# Reading a nanobody interface on a Nitrospira DUF433 protein

The target is a DUF433 domain-containing protein from Nitrospira sp., and the binder is a 115-residue nanobody.

Target sequence: MTTATSHPYIVSSDNILHGTPIVAGTRTPVRAIAELWKFGVAPEEILVRLPQLTLAQVFDALSYYQDQRSAIDEDIARQRVSADQIHPRLR

Starting nanobody: QVQLQESGGGLVQPGGSLRLSCAASGSEVIIGFAGWYRQPPGKQREWVATILAFGYTQYADSVKGRFAISRDNAKNTVYLQMNDLKPEDTAVYYCNAFFKKPESWGQGTQVTVSS

This is the structural model for those sequences.
Amino acid sequence: MTTATSHPYIVSSDNILHGTPIVAGTRTPVRAIAELWKFGVAPEEILVRLPQLTLAQVFDALSYYQDQRSAIDEDIARQRVSADQIHPRLR
Amino acid sequence: QVQLQESGGGLVQPGGSLRLSCAASGSEVIIGFAGWYRQPPGKQREWVATILAFGYTQYADSVKGRFAISRDNAKNTVYLQMNDLKPEDTAVYYCNAFFKKPESWGQGTQVTVSS
């Protein structure tokens, strides 16, 4: 089940990448588009790598990212935690 | 500057399998995204598959269910597992990865599917 957001192309979805916002009608999370953009990939170049998207969807996802920057950046950072940092030896 | 090297191509019969590898040289880790593209004989290069930093994947309709893209960050390598190969999969396969600007491409590996 998807839940609409204030952005016409962005919805929340049950059980897709922990409920992260996605581009409606796809399984592409906003954070994927945001991460590419933060690496310096222009919106048009994002389309080369994710050709199922439209430019309107890319811009809407980036707009959504700017509205929700702290939450999405935190989510990106959490995905980079090393397995060694959470491997318990005491139990 | 990071260079990418594709390997694993070759001649295979229809229905067969190959695994392509894309290894990055240098000190940079593949940190953004990676993808595979192919250029069939006499045709333009076309997109095959993309993998994002957190493992999300997308595929061209023509290869869904037959091809699987993956990565091994410890080996700094991206893979394309190709199963149930068909003659129309014959192409030079290129990998593309983003470490930092500028974006890097490999030189390609030939895959030929024929009887």

Numbering runs sequentially along each chain and follows no antibody scheme. The target site combines a largely hydrophobic helical face (Ala32, Leu36 and Phe39, with Glu35 alongside), a stretch from Val48 to Gln52, and a flank carrying Gln79 and Arg80. Every structure and outcome described here is computed; none is measured.

## Trial 1: Q58N

Binder Gln58, in CDR2, hydrogen-bonds to target Thr28. Shortening it to asparagine looks like an improvement in predicted binding, and Q58N becomes the running best.

The pose shifts. Asn58 hydrogen-bonds to the target's Arg49 backbone and Gln52, and packs against Leu50. Binder Tyr37 trades the backbone of target Val48 for Arg49, while binder Thr50 gives up its bond to the Arg49 backbone. The shorter amide probably suits this new seating.

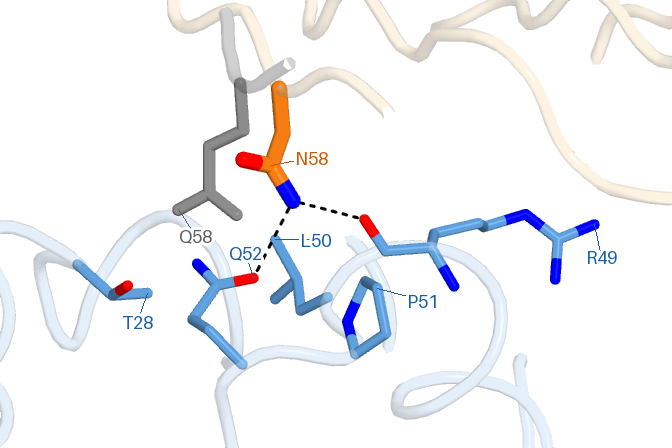
Q58N near target Thr28, Arg49, Leu50 and Gln52, with the old side chain gray, the new one orange and target residues blue. Here and below, any dashes link polar atoms that lie close in one sampled model; some don't hold up in repeat predictions, and the text doesn't count them.

## Trial 2: F54S/F98L

Binder Phe54, in CDR2, covers target Pro29, Arg31, Ala32, Glu35 and Gln79; Phe98, in CDR3, rests on target Phe39 and Val41. The pair weakens modelled binding and is dropped.

Ser54 hydrogen-bonds to target Glu35, and Leu98 keeps only Phe39. The pose moves, and binder Tyr37 and Asn58 lose their bonds to target Arg49. Those losses may outweigh the serine's gain, though neither substitution is isolated.

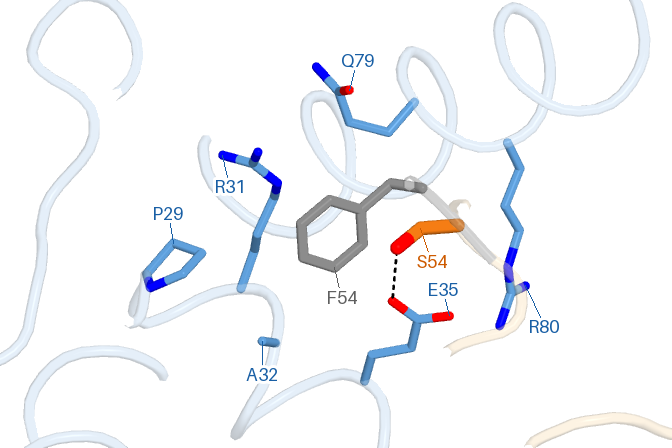
F54S beside target Pro29, Arg31, Ala32, Glu35 and Gln79.

## Trial 3: A53P

The backbone of binder Ala53, in CDR2, hydrogen-bonds to target Glu35. A53P is expected to lower affinity sharply, so the running best stands.

No reliable pose emerges. Proline lacks an amide hydrogen and restricts the backbone, which this loop may tolerate poorly with Phe54 next door.

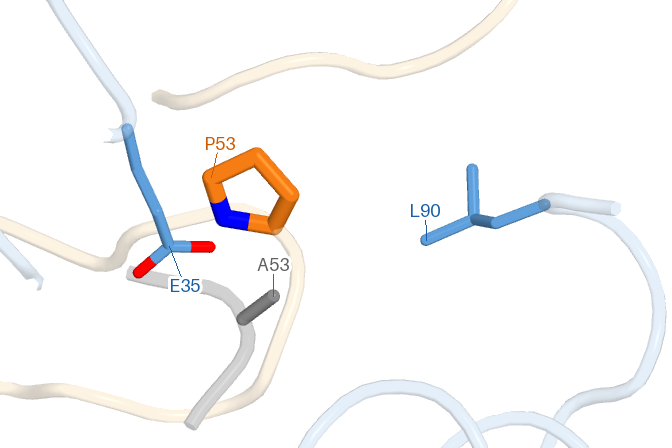
A53P with target Glu35 and Leu90.

## Trial 4: F33L/F98L

Binder Phe33, in CDR1, lies against target Leu36, Phe39 and Val41, and Phe98 shares the last two. The double leucine mutant looks like a step backward in the prediction and is set aside.

Both leucines fall short of target Val41, the pose shifts, and binder Thr50 comes off target Arg49. In this setting, the smaller side chains seem to give up packing without compensation.

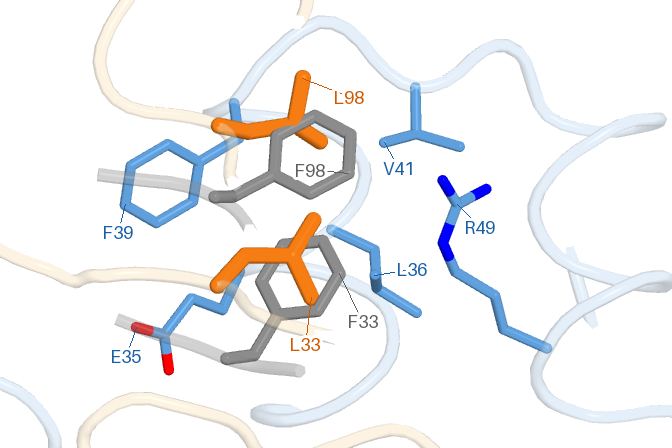
F33L/F98L against target Leu36, Phe39 and Val41.

## Trial 5: A53P/F54S

Binder Ala53 still offers its backbone to target Glu35, and Phe54 still spreads from target Pro29 to Gln79. Changing them together strengthens predicted binding, giving a new running best.

Pro53 packs on target Phe39 and Arg80. Ser54 bonds to target Glu35 through both backbone and hydroxyl, and binder Leu52 now leans on that glutamate too. Since proline alone fared badly, the likely reading is that serine takes over the hydrogen bonding and gives the proline room to settle.

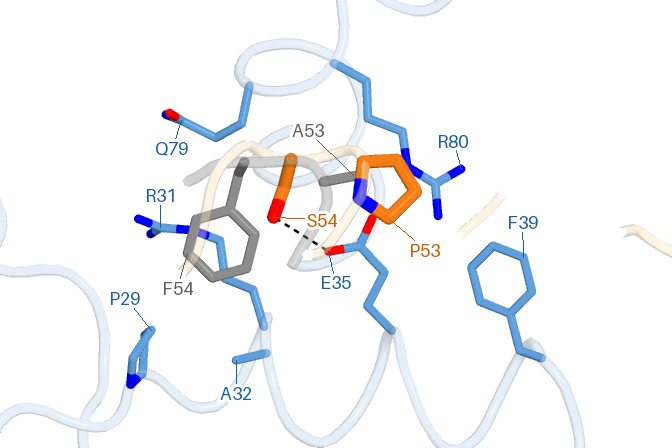
A53P/F54S among target Glu35, Phe39, Gln79 and Arg80.

## Trial 6: L52I/F99S

Binder Leu52, in CDR2, sits on target Ala32, Glu35 and Leu36, while Phe99, in CDR3, only grazes target Phe39. L52I/F99S is expected to cost a great deal of affinity and is not kept.

Ile52 loses target Glu35, and binder Phe33, Tyr37 and Trp47 all lose contacts with target Arg49. Branching close to the backbone may fit the helix poorly, but Ser99, still marginal at the interface, could matter through loop shape.

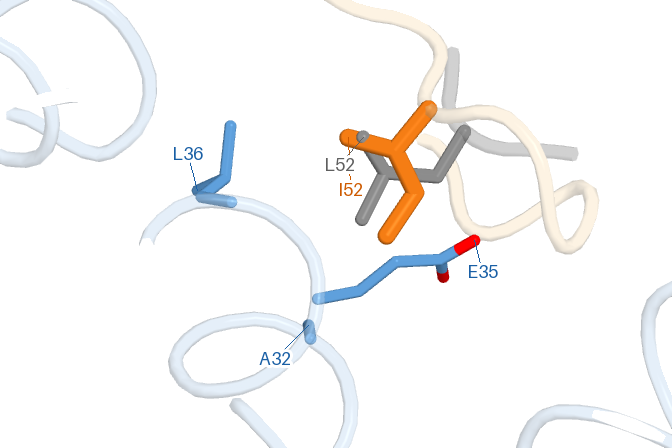
L52I over target Ala32, Glu35 and Leu36.

## Trial 7: F33I/N58R

Binder Phe33 touches target Leu36, Phe39, Val41 and Arg49; Asn58 engages target Arg49, Leu50 and Gln52. In the model this mutant looks like a long step backward, and it is discarded.

The binder finds no convincing placement. An arginine is probably too long for the asparagine's bonds and brings positive charge near target Arg49, though isoleucine may share the blame.

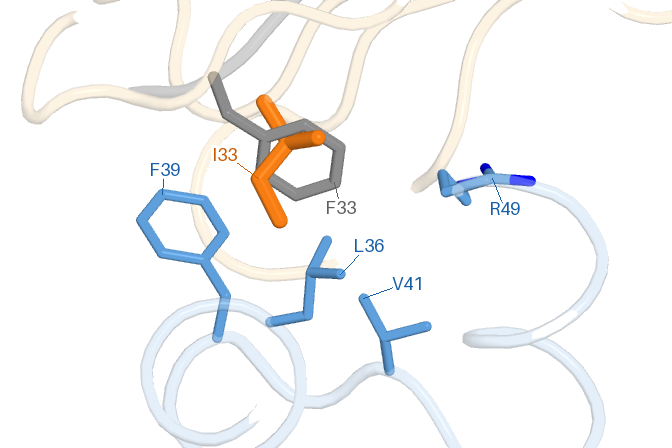
F33I near target Leu36, Phe39, Val41 and Arg49.

## Trial 8: L52N/F98D

Binder Leu52 rests on target Ala32, Glu35 and Leu36, and Phe98 here just brushes target Phe39, Val41 and Arg49. The pair greatly weakens computed binding, leaving the running best unchanged.

There is no trustworthy pose to inspect. Both substitutions put polar groups near hydrophobic surface, where shedding water is probably costly.

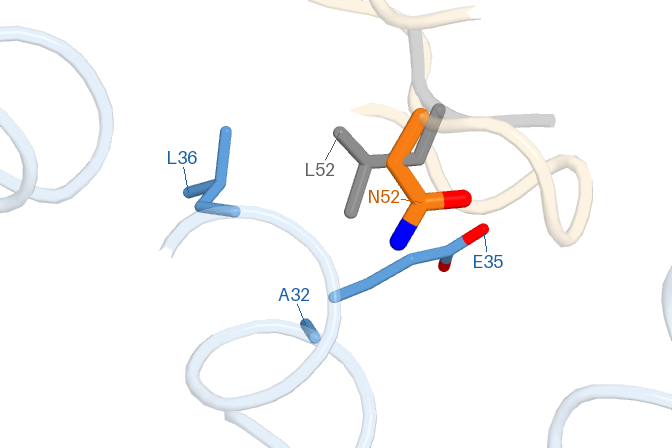
L52N, laid onto the earlier design's pose, with target Ala32, Glu35 and Leu36.

## Trial 9: L52F/P53M

Binder Leu52 covers the target helix around Ala32, and Pro53 meets target Phe39 and Arg80. L52F/P53M is expected to reduce affinity steeply and goes no further.

Both newcomers keep the old contacts, Met53 adds a backbone bond to target Glu35, and Phe52 reaches target Leu50 as binder Tyr56 loses it. The contacts hardly explain so large a drop; crowding or a looser loop might.

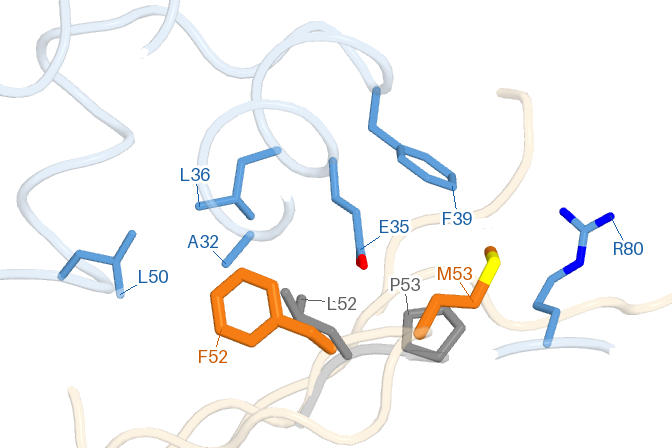
L52F/P53M with target Ala32, Glu35, Leu36, Phe39, Leu50 and Arg80.

## Trial 10: I30F/Y56F

Binder Ile30, in CDR1, has no persistent target contact, and Tyr56, in CDR2, packs on target Pro29, Ala32 and Leu50. This mutant looks like a predicted improvement and takes over as the running best.

Phe30 stays clear of the target, and Phe56 keeps the tyrosine's partners, so the contacts offer no explanation. Removing a hydroxyl from a nonpolar patch could help, as could an indirect effect on CDR1.

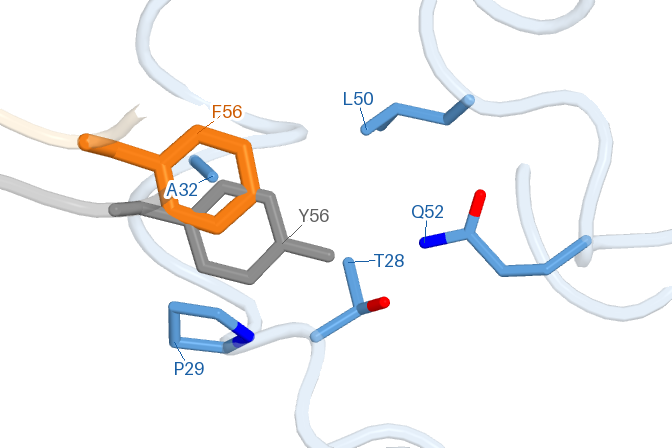
Y56F against target Pro29, Ala32 and Leu50.

## Trial 11: P53I

Binder Pro53 lies against target Phe39 and Arg80. Isoleucine here markedly weakens predicted binding, so proline stays.

Ile53 keeps target Arg80 and gains a backbone bond to Glu35, but both it and binder Phe98 are now off target Phe39. With Ser54 beside it, the proline's shape and rigidity appear to be worth more than that hydrogen bond.

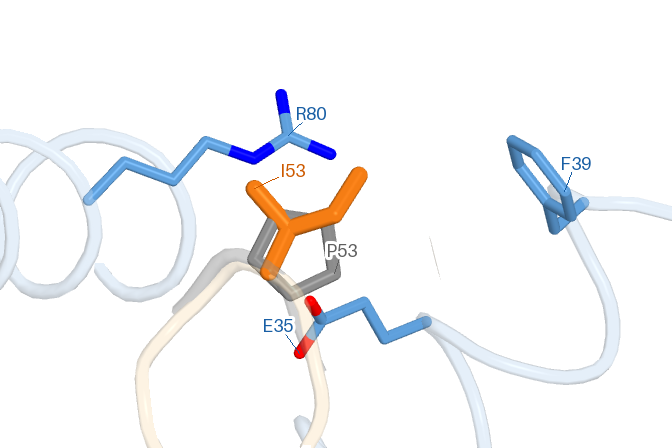
P53I beside target Glu35, Phe39 and Arg80.

## Trial 12: G32I/G55F

Binder Gly32, in CDR1, skims target Phe39, and Gly55, in CDR2, skims target Ala83. G32I/G55F is expected to lower affinity substantially and is left behind.

Each new side chain packs on the residue its glycine approached, but binder Phe33 loses target Phe39, Tyr37 loses Arg49, and Trp47 loses Val48. Added bulk at one or both positions seems to unsettle the established contacts.

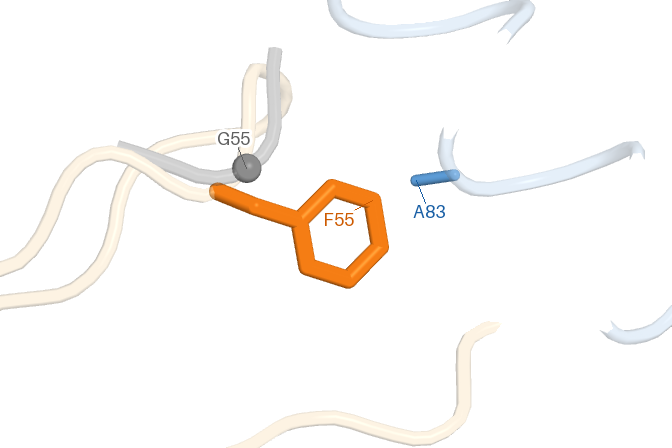
G55F next to target Ala83.

## Trial 13: P53K/F56L

Binder Pro53 contacts target Phe39 and Arg80, and Phe56 covers target Pro29, Ala32 and Leu50. The mutant looks much worse in the prediction and is not carried forward.

No dependable pose results. Lysine would loosen the loop and put a positive charge beside target Arg80, while leaving a leucine to do the job of a flat ring; either could be responsible.

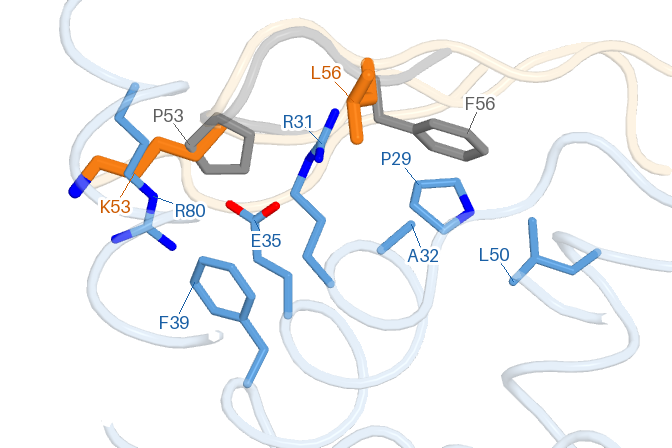
P53K/F56L, laid onto the earlier design's pose, near target Pro29, Ala32, Phe39, Leu50 and Arg80.

## Trial 14: T50S/F56L

Binder Thr50, in CDR2, packs against target Arg49, and Phe56 against target Pro29, Ala32 and Leu50. Trimming both severely weakens modelled binding, and the running best holds.

Again the placement is uncertain. F56L is common to this trial and the previous one, which suggests the ring matters, although it is never tested alone.

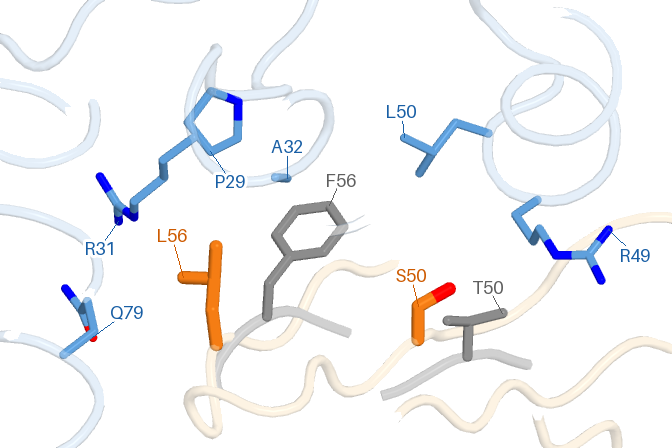
T50S/F56L with target Pro29, Ala32, Arg49 and Leu50.

## Trial 15: P53V/S54R

Binder Pro53 rests on target Phe39 and Arg80, while Ser54 hydrogen-bonds to target Glu35. P53V/S54R is expected to cut affinity heavily and is dropped.

Val53 bonds to target Glu35 through its backbone but loses the proline's packing. Arg54 keeps the backbone bond and lies along target Glu35, Ile76 and Gln79 without forming a salt bridge. The pose shifts and the binder's Tyr37 lets go of target Arg49, suggesting that the altered loop reseats the nanobody.

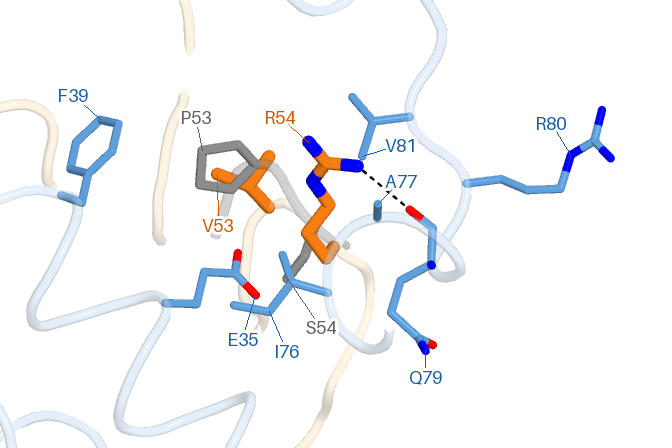
P53V/S54R among target Glu35, Phe39, Ile76, Gln79 and Arg80.

## Trial 16: S54G/F98I

Binder Ser54 holds target Glu35, and Phe98 touches target Phe39. This mutant looks like a large predicted setback and is not adopted.

Gly54 loses the bonds to target Glu35, a plausible cause, while Ile98 packs on target Phe39 and Arg49. In the shifted pose, binder Asn96 replaces Tyr37 in bonding to Arg49, and binder Glu103 comes close to the like-charged target Glu45.

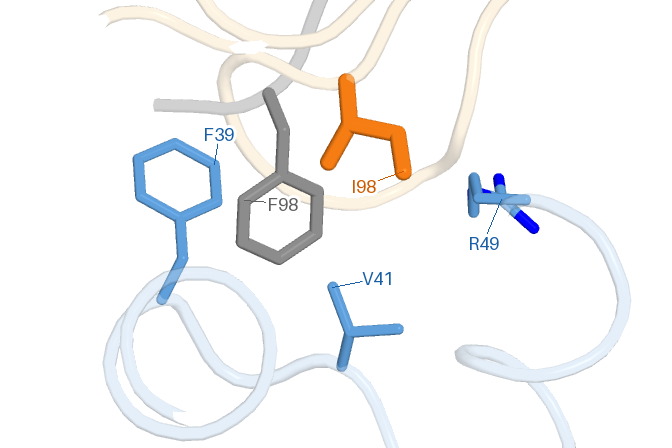
F98I near target Phe39, Val41 and Arg49.

## Trial 17: G32D/E103V

Binder Gly32 lightly touches target Phe39, and Glu103, in CDR3, forms a salt bridge with target Arg49. The pair strongly weakens predicted binding, so both original residues remain.

Asp32 presses on target Phe39, and Val103 makes no lasting contact. The pose moves, with binder Tyr37 and Trp47 also leaving target Arg49. Losing the salt bridge and placing a carboxylate against a hydrophobic ring are both credible costs.

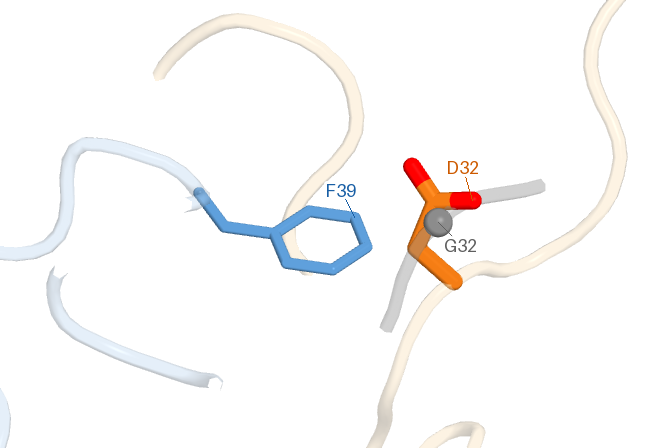
G32D beside target Phe39.

## Trial 18: F33L/F98L

The pair from trial 4 now enters a binder carrying A53P/F54S and I30F/Y56F. Binder Phe33 contacts target Leu36, Phe39, Val41 and Arg49, and Phe98 contacts only Phe39. Here F33L/F98L is expected to raise affinity, and it becomes the running best.

Leu33 keeps target Leu36 and Phe39, Leu98 keeps Phe39, and binder Leu52 now reaches Phe39 as well. This time the pose holds. Perhaps the remodelled CDR2 steadies the binder enough for smaller side chains to close around that ring.

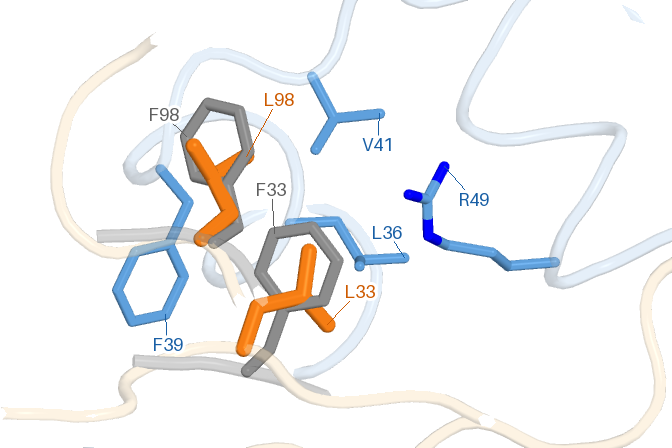
F33L/F98L around target Leu36, Phe39, Val41 and Arg49.

## Trial 19: P53L/N58S

Binder Pro53 packs on target Phe39 and Arg80; Asn58 bonds to target Arg49 and Gln52 and touches Leu50. The mutant looks far weaker in the model and is set aside.

Leu53 gains a backbone bond to target Glu35 but misses Phe39, and Ser58 appears too short for the asparagine's bonds. As the pose shifts, binder Leu52 leaves target Phe39 and Tyr37 leaves Arg49. Either substitution could account for the drop.

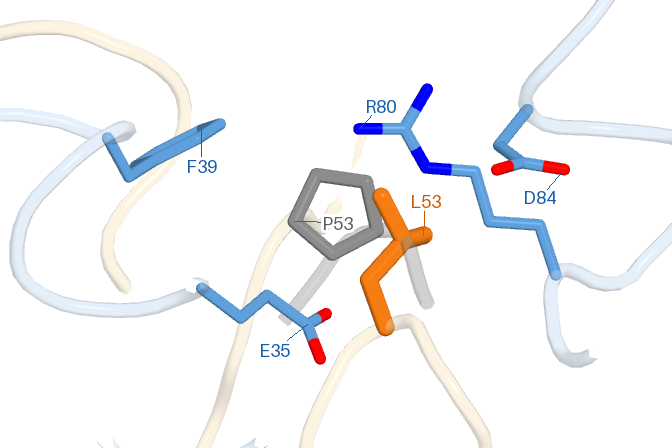
P53L with target Glu35, Phe39, Arg80 and Asp84.

## What the target asks of a binder

The best design overall comes from trial 18 and carries I30F/F33L/A53P/F54S/Y56F/Q58N/F98L. Its modelled interface is confident, and its predicted binding is far better than the starting nanobody's.

Final sequence: QVQLQESGGGLVQPGGSLRLSCAASGSEVFIGLAGWYRQPPGKQREWVATILPSGFTNYADSVKGRFAISRDNAKNTVYLQMNDLKPEDTAVYYCNALFKKPESWGQGTQVTVSS

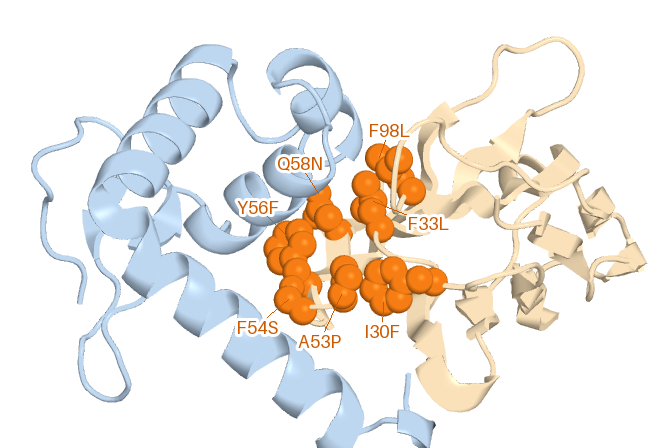
The final complex, with the target pale blue, the binder pale orange and side chains that differ from the start as orange spheres.

The predictions favor a compact hydrophobic cluster around target Phe39, built from binder Leu33, Leu52, Pro53 and Leu98, with Leu33 and Leu52 also covering target Leu36. Target Glu35 suits a small hydrogen-bond donor, binder Ser54, paired with Pro53. The patch at target Pro29, Ala32 and Leu50 appears to prefer an aromatic ring at binder position 56.

Target Arg49 is the polar anchor. It takes a salt bridge from binder Glu103, a hydrogen bond from Tyr37, and packing from Trp47 and Thr50, while the short amide of Asn58 links its backbone to target Gln52. Every variant that loses the Tyr37 bond to Arg49 has weaker predicted binding. At the rim, binder Lys101 bonds to the backbone of target Gly40, and Asn73 to target Asp84.

The predictions disfavor replacing the binder's Pro53 once Ser54 is present. Mostly on the evidence of paired substitutions, they also discourage changing Leu52, Asn58 or Glu103, enlarging Gly32 or Gly55, and putting charge against target Phe39. They favor judging substitutions in context, since the proline helps only alongside the serine, and the leucines at 33 and 98 help only after the surrounding loops have changed.